Design review of a nanobody against an Agromyces WXG100 protein

The starting design was a 113-residue nanobody (VHH), modelled against a largely helical surface of its target, a WXG100 family type VII secretion target from Agromyces.

Target sequence: MSDSDFDSVIAALTGNAATPERIDAAERHLVMLRSLLGDVRDRRASLVPRGADGWRSTAADRYVERLDELRAVLEAVMVSLVTAEAQLAEGIRGLRSELEARETAVRAELERAQAGSTEGVTAWTTR

Starting nanobody: EVQLVESGGGVVQPGGSLRLSCVASRITISNNVMAWYRQTPGNQRDWLATIASEGRSGYADSVKGRFTVSRDNAKNTVYLQMNSLRPEDTALYYCRDLVNLYWGQGTLVTVSS

Modelled complex:
């Protein structure tokens, strides 16, 4: 059995939750999420007006109040995005750990099979 | 220069509590979104909690229910109350200003018996 065939059988038996392709896809989504967080942060920063000190009216007060409301919404979005980014990053680490554990287990099994194949079984078959 | 200075770290036994502080100088953080992170050797900094300027907060699953972020804008300070500490909470703890992207210097928390 070739190494490629054995890898395919082990993957089928253990599932495909952690594959290099899925990890790569998740990392691309993480990059996009970080970019979005940066965009929201920059948009929030751009909403801080110059003071309306030369413009004292009911309209100026309502404008500043509206901007404060928008700022609060953007901050709530930032809190949510930081949470999502952290959850995705943790998920990626879990997938990598699972993939490494699976590859280690497969390599150990191949070594046992090859050792058994080359040395015969006369001394150890009953244990 | 702008500085975020963490304090309150130390050695504590499992099950213990600590309160970390992050004091800002040369900037006012009352309008900023602030966060806490931690880092173990050889690893990236892990997010723990975020607090919006008005107090809305979010937590990582690993600390939810044990850690509480809060702020005192009059003192230009953000806090992290850490309860039910475990050996795996041993790390350098950092605060961060998510608006201006500043990091603090870090404070060490060691949880061991």
């Amino acid at each position: 059995m070739s190494d490629s065939d054995f890898d395919s059988v082990i993957a089928a038996l253990t599932g495909n939750a952690a594959t290099p392709e899925r990890i790569d896809a998740a990392e691309r989504h993480l990059v996009m999420l970080r970019s979005l967080l940066g965009d929201v942060r920059d948009r929030r920063a751009s909403l801080v007006p110059r003071g309306a000190d030369g413009w004292r009216s009911t309209a100026a007060d309502r404008y500043v109040e509206r901007l404060d409301e928008l700022r609060a919404v953007l901050e709530a979005v930032m809190v949510s995005l930081v949470t999502a980014e952290a959850q995705l990053a943790e998920g990626i680490r879990g997938l990598r750990s699972e993939l490494e554990a699976r590859e280690t287990a497969v390599r150990a099994e191949l070594e046992r099979a090859q050792a058994g194949s080359t040395e015969g079984v006369t001394a150890w078959t009953t244990r | 220069e702008v500085q975020l200075v963490e304090s309150g770290g130390g050695v504590v036994q499992p099950g213990g509590s600590l309160r970390l502080s992050c004091v800002a100088s040369r900037i006012t953080i009352s309008n900023n979104v602030m966060a806490w992170y931690r880092q173990t050797p050889g690893n990236q900094r892990d997010w723990l909690a975020t607090i919006a300027s008005e107090g809305r907060s979010g937590y990582a699953d690993s600390v939810k229910g044990r850690f509480t972020v809060s702020r005192d804008n009059a003192k230009n300070t953000v806090y992290l109350q850490m309860n039910s500490l475990r050996p795996e909470d041993t790390a350098l703890y950092y605060c961060r200003d998510l608006v201006n992207l500043y990091w603090g210097q870090g404070t060490l928390v060691t949880v061991s018996s």

Residues are numbered sequentially along each chain, not by an antibody scheme. In CDR1, the backbone of Asn31 hydrogen-bonded to target Arg44, and Val33 lay against target Glu75 and Met78. In CDR2, Thr50 met target Val79, Ser53 hydrogen-bonded to target Glu75, and Arg56 rested on target Ala76. CDR3 set Val99 against target Arg44 and Leu101 against target Arg41. From the framework, Trp47 covered target Val82, Thr83 and Ala86, while Asp46 formed a salt bridge with target Arg93.

All structures and binding effects here were computed, not measured. Each variant was built on the best design so far, called the incumbent, and compared with it. Substitutions always refer to the nanobody.

1. In terms of binding the target, Arg56Gln/Leu98Pro was predicted to be far inferior to the incumbent. Binder Arg56 had rested on target Ala76, while Leu98 in CDR3 had only grazed target Arg41, Met78 and Val82. The variant could not be placed reliably, so its contacts were unknown. Proline restricts the backbone and may have distorted CDR3, but its effect could not be separated from the loss of the arginine.

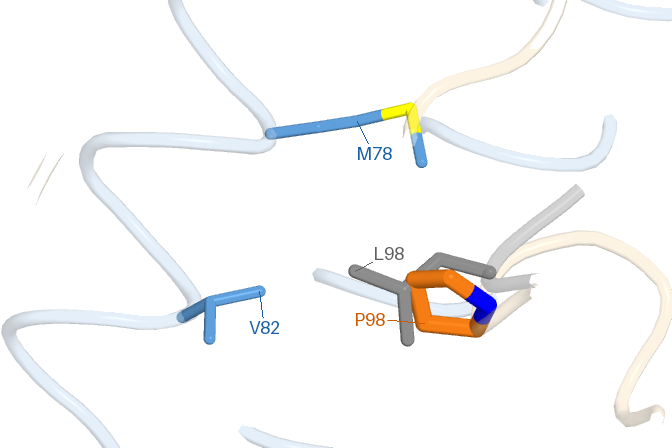
Leu98Pro is shown near target Met78 and Val82 with the variant laid onto the incumbent's pose, the old side chain in gray, the new one in orange and target residues in blue. Each close-up shows one of several predicted models, with close polar atoms joined by dashes; the description keeps to bonds found in a majority of the models.

2. Once Val99Ser was made, the nanobody was expected to grip the target more loosely than the incumbent did. The CDR3 valine had lain against target Arg44, and serine hydrogen-bonded to that residue instead. Arginine offers a hydrocarbon stem as well as a charged tip, and nonpolar contact was probably worth more here than a hydrogen bond that had to compete with water.

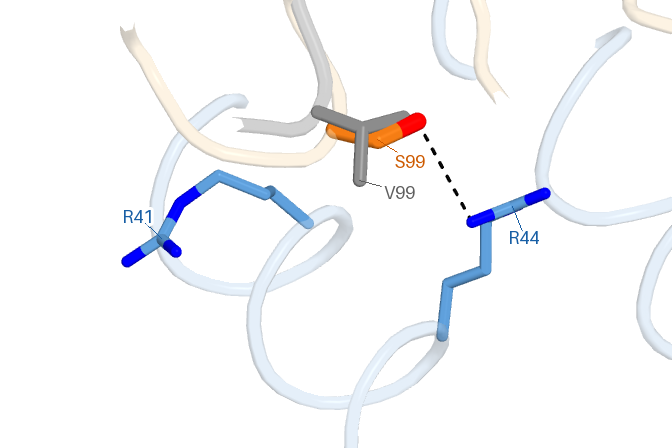
Val99Ser is shown beside target Arg41 and Arg44.

3. Adding Val33Lys made the predicted binding much weaker. Valine in CDR1 had fitted against target Glu75 and Met78, and no dependable arrangement emerged with lysine. Although a nearby glutamate might seem to invite a positive charge, the long, flexible side chain was probably a poor match for a space occupied by a compact nonpolar one.

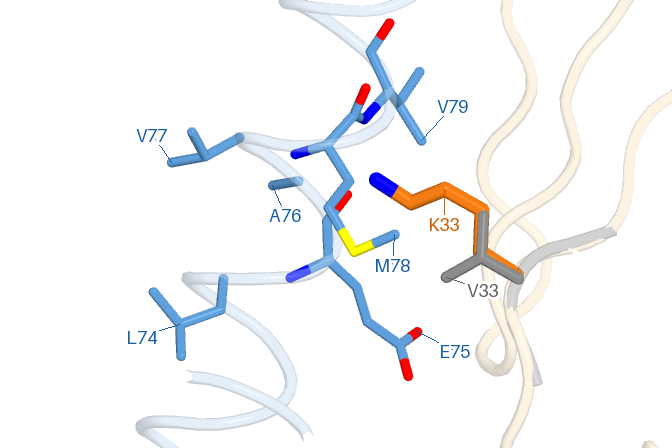
Val33Lys is overlaid on the incumbent's pose, near target Glu75, Met78 and Val79.

4. What Thr50Met did to computed binding was weaken it sharply. The CDR2 threonine had touched target Val79, whereas methionine reached target Met78 and Val82 as well. That broader nonpolar contact did not explain the loss. Accommodating a longer side chain may have carried a cost in strain or lost flexibility.

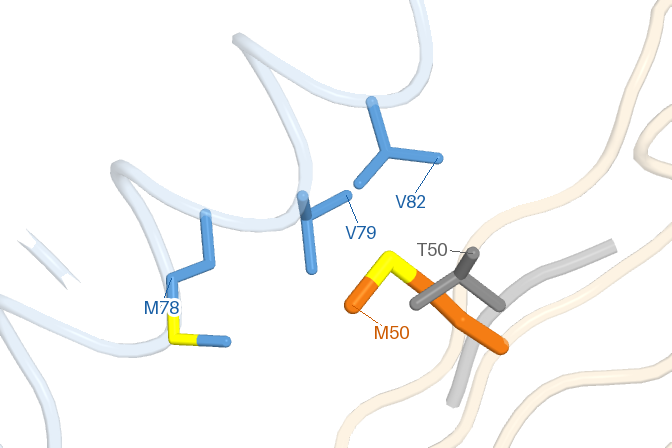
Thr50Met is shown with target Met78, Val79 and Val82.

5. Carrying Ala52Gly/Leu98Pro, the nanobody was predicted to be severely impaired relative to the incumbent. Binder Ala52 had brushed target Glu75 and Val79, and Leu98 had been similarly light on target Arg41, Met78 and Val82. The variant's position was too uncertain to interpret. Its shared proline with variant 1 cast suspicion on that substitution, although glycine could also have loosened CDR2.

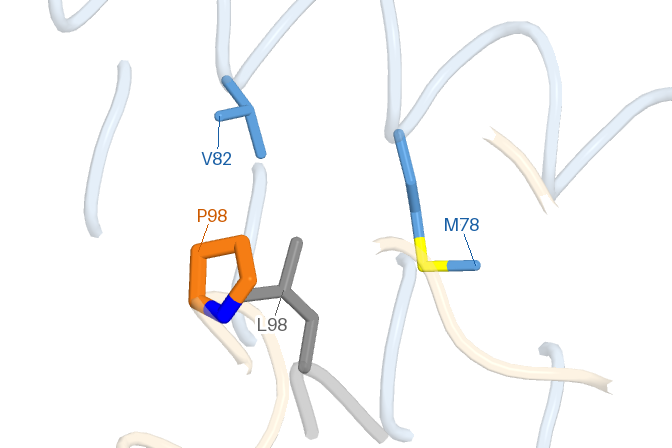
Leu98Pro is shown next to target Met78 and Val82.

6. As a binder of the target, Val33Trp/Ala52Y­r was predicted to fall far below the incumbent. Binder Val33 had sat against target Glu75 and Met78, with Ala52 just reaching target Glu75 and Val79. No trustworthy complex was obtained. Two large rings directed at the same stretch of helix plausibly overcrowded it, though neither could be blamed individually.

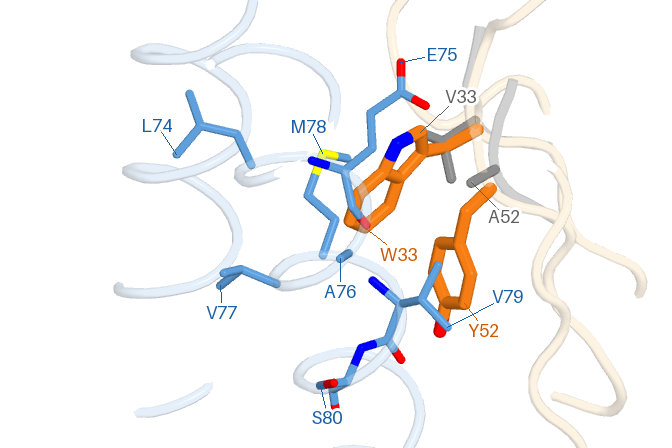
Val33Trp/Ala52Tyr is overlaid on the incumbent's pose, along target residues Leu74 to Ser80.

7. With Val33Phe in place, the modelled grip was far looser than the incumbent's. Where valine had met target Glu75 and Met78, phenylalanine left the nanobody without a well-defined placement. This substitution stood alone and kept the position nonpolar, so together with the lysine result it suggested that size or shape was limiting at binder position 33.

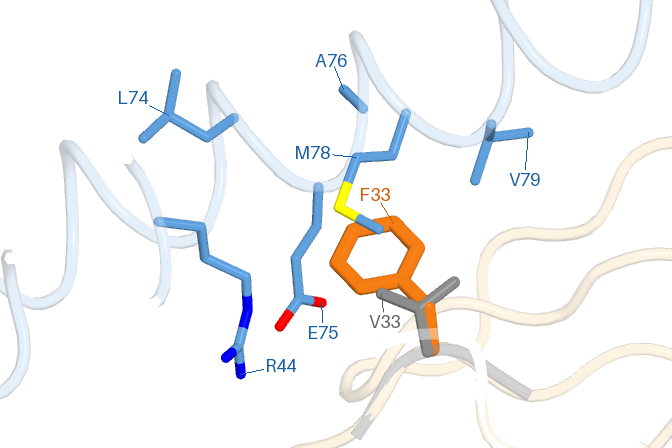
Val33Phe is overlaid on the incumbent's pose, near target Arg44, Glu75 and Met78.

8. Introducing Gly58Leu was expected to make binding much weaker. The CDR2 glycine had scarcely reached target Val79 and Thr83. Leucine made fuller contact with both, but elsewhere binder Val99 lost its contact with target Arg44. The added bulk may have shifted the nanobody, gaining local packing at the expense of the overall fit.

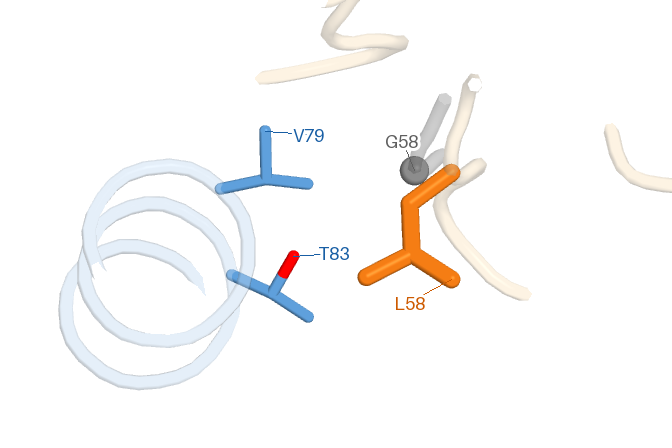
Gly58Leu is shown beside target Val79 and Thr83.

9. The predicted effect of Leu101Tyr was to strengthen binding, and this variant became the incumbent. Tyrosine lay against target Arg41 as leucine had, and its CDR3 neighbour Val99 gained contact with target Ala45. An aromatic ring can pair well with arginine, but the benefit could equally have come from a small resettling of the loop around Val99.

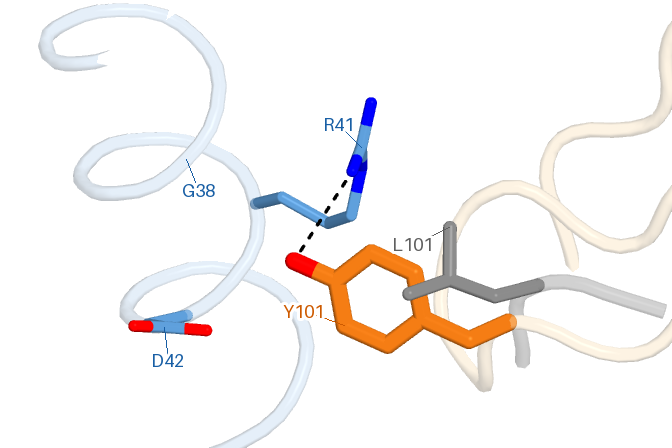
Leu101Tyr is shown with target Gly38, Arg41 and Asp42.

10. Bearing Ser53Arg, the nanobody was greatly impaired in computed binding relative to the new incumbent. Serine had hydrogen-bonded to target Glu75 through both side chain and backbone. Arginine kept the backbone bond, lay against that glutamate, formed salt bridges with it and target Asp68, and bonded to the Asp68 backbone. However, it also approached the positive charges of target Arg44 and Arg71, and binder Val99 lost contact with target Ala45. Repulsion and the loss of serine's compact fit may have outweighed the new pairings.

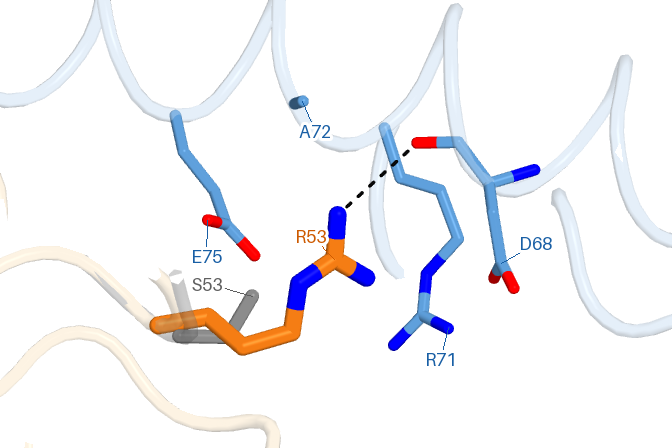
Ser53Arg is shown among target Asp68, Arg71, Ala72 and Glu75.

11. For binding the target, Gly58Ala/Val99Leu was predicted to be superior to the incumbent, and both substitutions were carried forward alongside Tyr101. Binder Gly58 had grazed target Val79, and alanine lightly touched target Thr83 too. Binder Val99 had contacted target Arg44 and Ala45, while leucine lay against target Arg44 and Met78 and made a backbone hydrogen bond to target Arg41. Leucine's longer nonpolar reach was a plausible source of the gain, but neither substitution was tested alone.

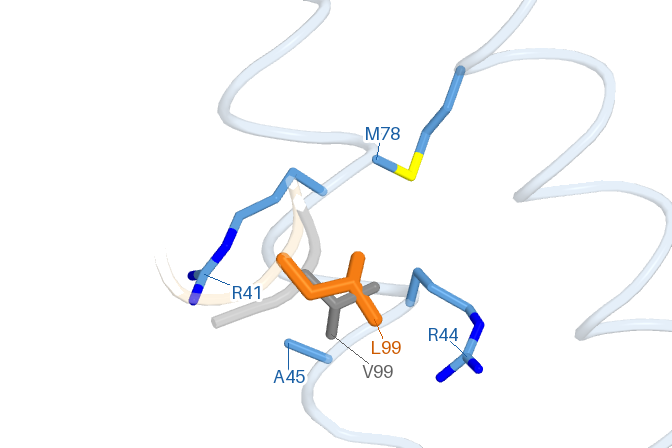
Val99Leu is shown with target Arg41, Arg44, Ala45 and Met78.

12. Once Asn31Arg/Leu98Lys was introduced, the nanobody was expected to hold the target far more loosely than the incumbent did. The backbone of binder Asn31 had bonded to target Arg44, and Leu98 had skimmed target Arg41, Met78 and Val82. The new contacts could not be established. Extra positive charge near the target's arginines was a likely liability, though either substitution might have been responsible.

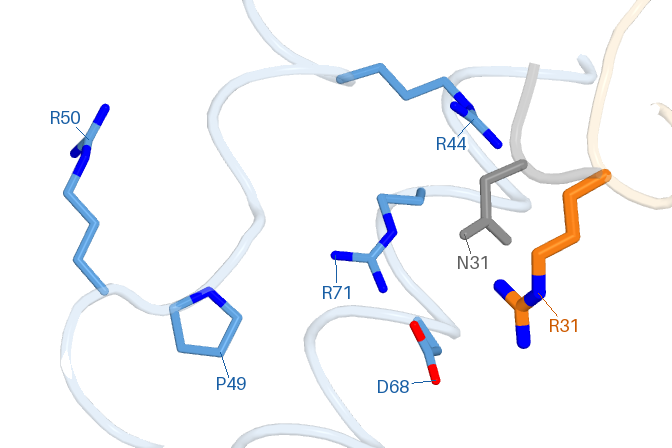
Asn31Arg is shown with target Arg44, Pro49, Arg50, Asp68 and Arg71.

13. Adding Ala52Val made modelled binding much weaker. In this incumbent, binder Ala52 sat against target Glu75, and valine did likewise. Binder Tyr101 gained a hydrogen bond to target Arg41, but Thr50 and Arg56 came away from target Val79 and Ala76, respectively. The branched side chain may have wedged part of CDR2 off the helix.

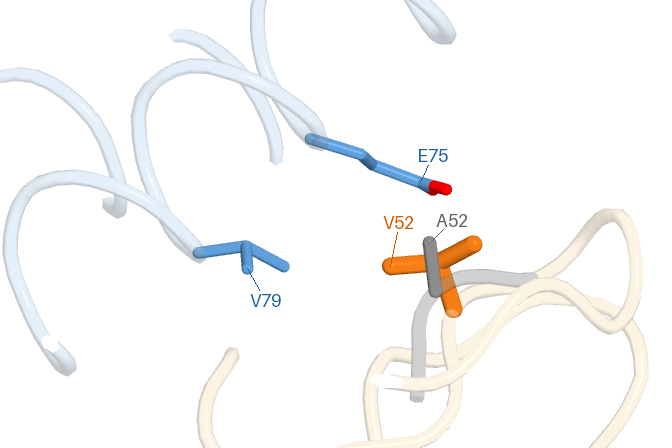
Ala52Val is shown beside target Glu75 and Val79.

14. What Ser53Gly did to predicted binding was weaken it greatly. The backbone hydrogen bond to target Glu75 survived, but the side-chain bond disappeared with the hydroxyl, and binder Thr50 lost contact with target Val79. Taken with the arginine result, this suggested that serine's short polar side chain helped seat CDR2 against the glutamate.

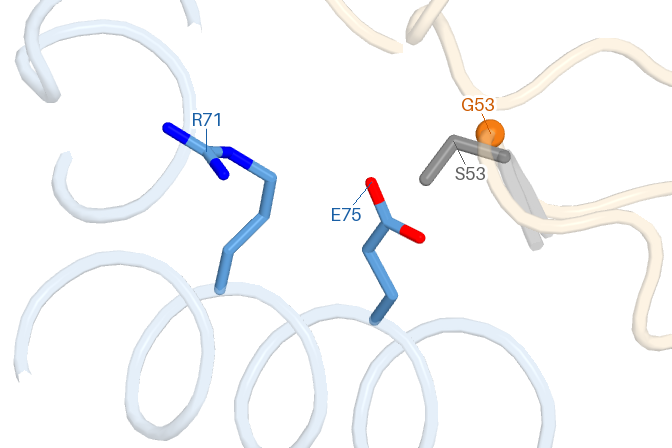
Ser53Gly is shown near target Arg71 and Glu75.

15. Carrying Leu98Ile, the nanobody was predicted to bind far less well than the incumbent. Leucine's glancing contacts with target Arg41, Met78 and Val82 gave way to firmer contact with Val82. Next door, binder Leu99 exchanged its backbone hydrogen bond to target Arg41 for packing against that residue. These changes did not readily explain so large a loss, although branching closer to the backbone may have altered the shape of CDR3.

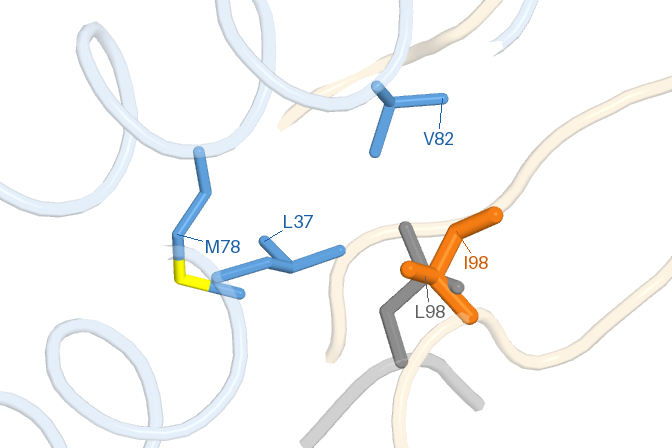
Leu98Ile is shown with target Leu37, Met78 and Val82.

16. In terms of expected binding, Ala58Tyr/Tyr101Leu was far inferior to the incumbent. Binder Ala58 had lightly touched target Val79 and Thr83, and Tyr101 had rested on target Arg41. The variant had no credible placement. Leu101 had been compatible with the starting interface, whereas leucine at position 58 had fared poorly, so the bulky Tyr58 was the likelier cause.

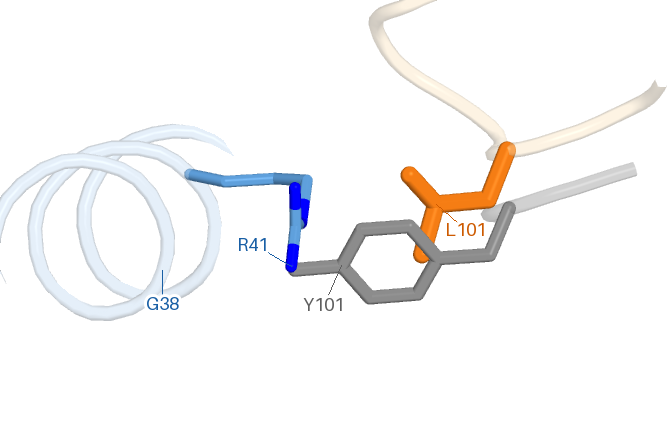
Tyr101Leu is shown beside target Gly38 and Arg41.

17. After Val33Leu/Ser53Gly was made, the computed grip was much looser than the incumbent's. Binder Val33 had met target Glu75 and Met78, and Ser53 had hydrogen-bonded to the same glutamate. How the variant sat remained unresolved. Because Ser53Gly alone had already caused a large predicted loss, the pair said little about leucine at position 33, except that it offered no rescue.

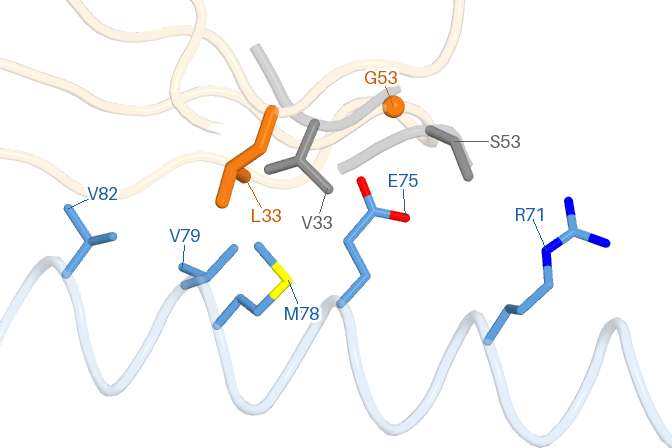
Val33Leu/Ser53Gly is shown with target Arg71, Glu75, Met78, Val79 and Val82.

18. Introducing Thr50Glu/Ser57Asn was predicted to make binding far weaker. Both CDR2 residues had faced target Val79, Thr50 closely and Ser57 only marginally. No reliable geometry was available for the replacements. Burying a carboxylate against valine would cost it water without supplying a polar partner, which may explain the result, but a contribution from the asparagine could not be excluded.

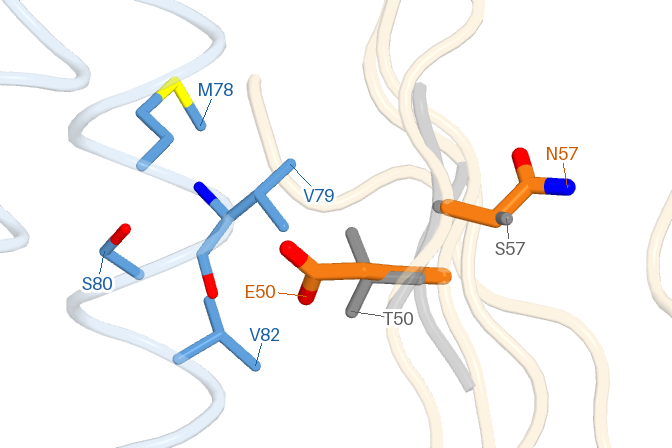
Thr50Glu/Ser57Asn is overlaid on the incumbent's pose, near target Met78, Val79, Ser80 and Val82.

19. What Tyr101Leu did to predicted binding was leave it about the same, and the incumbent was retained. Leucine lay against target Arg41 as tyrosine had, although binder Leu99 lost its backbone hydrogen bond to that arginine. That bond therefore seemed dispensable, and tyrosine's earlier advantage appeared to depend on the surrounding sequence. The result also pointed more firmly to Ala58Tyr as the problem in variant 16.

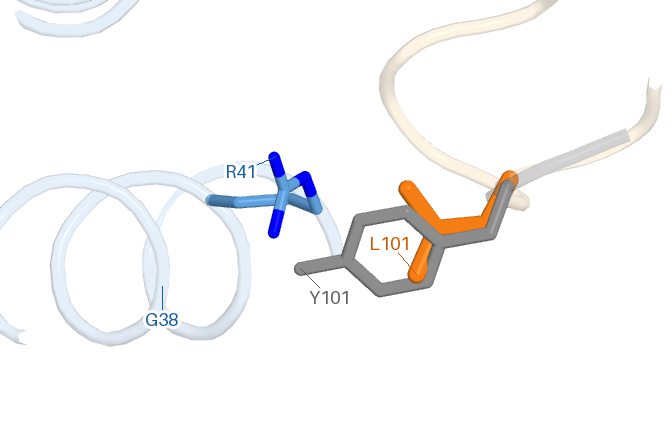
Tyr101Leu is shown with target Gly38 and Arg41.

The best design overall was variant 11, which carried Gly58Ala/Val99Leu/Leu101Tyr. It was predicted to bind better than the starting design, with moderate confidence in its modelled interface.

Final nanobody: EVQLVESGGGVVQPGGSLRLSCVASRITISNNVMAWYRQTPGNQRDWLATIASEGRSAYADSVKGRFTVSRDNAKNTVYLQMNSLRPEDTALYYCRDLLNYYWGQGTLVTVSS

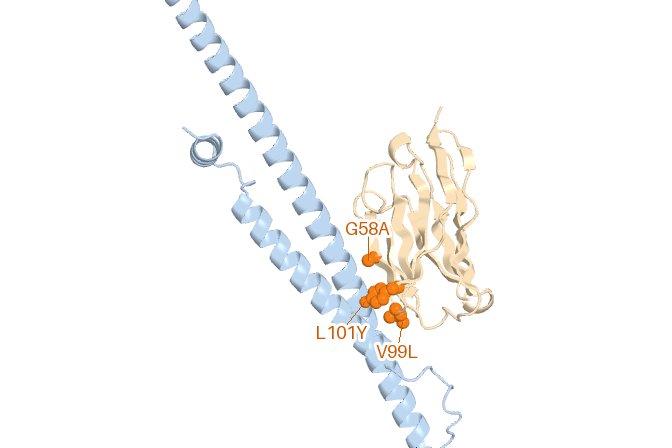
The whole final complex is shown with the target in pale blue, the nanobody in pale orange and the side chains that differ from the start as orange spheres.

Along the target helix bearing Glu75, Met78 and Val79, the predictions favored compact binder side chains: valine at 33, threonine at 50, alanine at 52 and serine at 53, whose hydroxyl bonded to the glutamate. Position 58 was best kept as small as glycine or alanine. Around these, binder Asn31 bonded to target Arg44, Arg56 rested on target Ala76 and Val79, Trp47 covered target Val82, Thr83 and Ala86, and Asp46 paired with target Arg93. None of these surrounding residues was varied alone, so their individual worth remained unknown.

Facing target Arg41 and Arg44, the predictions favored nonpolar or aromatic CDR3 residues, with leucine at 99, selected together with Ala58, and either tyrosine or leucine at 101. Binder Leu98 was best left alone despite its slight contact, since even isoleucine was costly. The predictions argued against added bulk at 33, 50 and 52, large residues at 58, removal of the hydroxyl at 53, a small polar residue at 99 and, more tentatively, new positive charge near the target's arginines. Above all, they favored preserving the close fit of CDR1 and CDR2 over adding contacts there.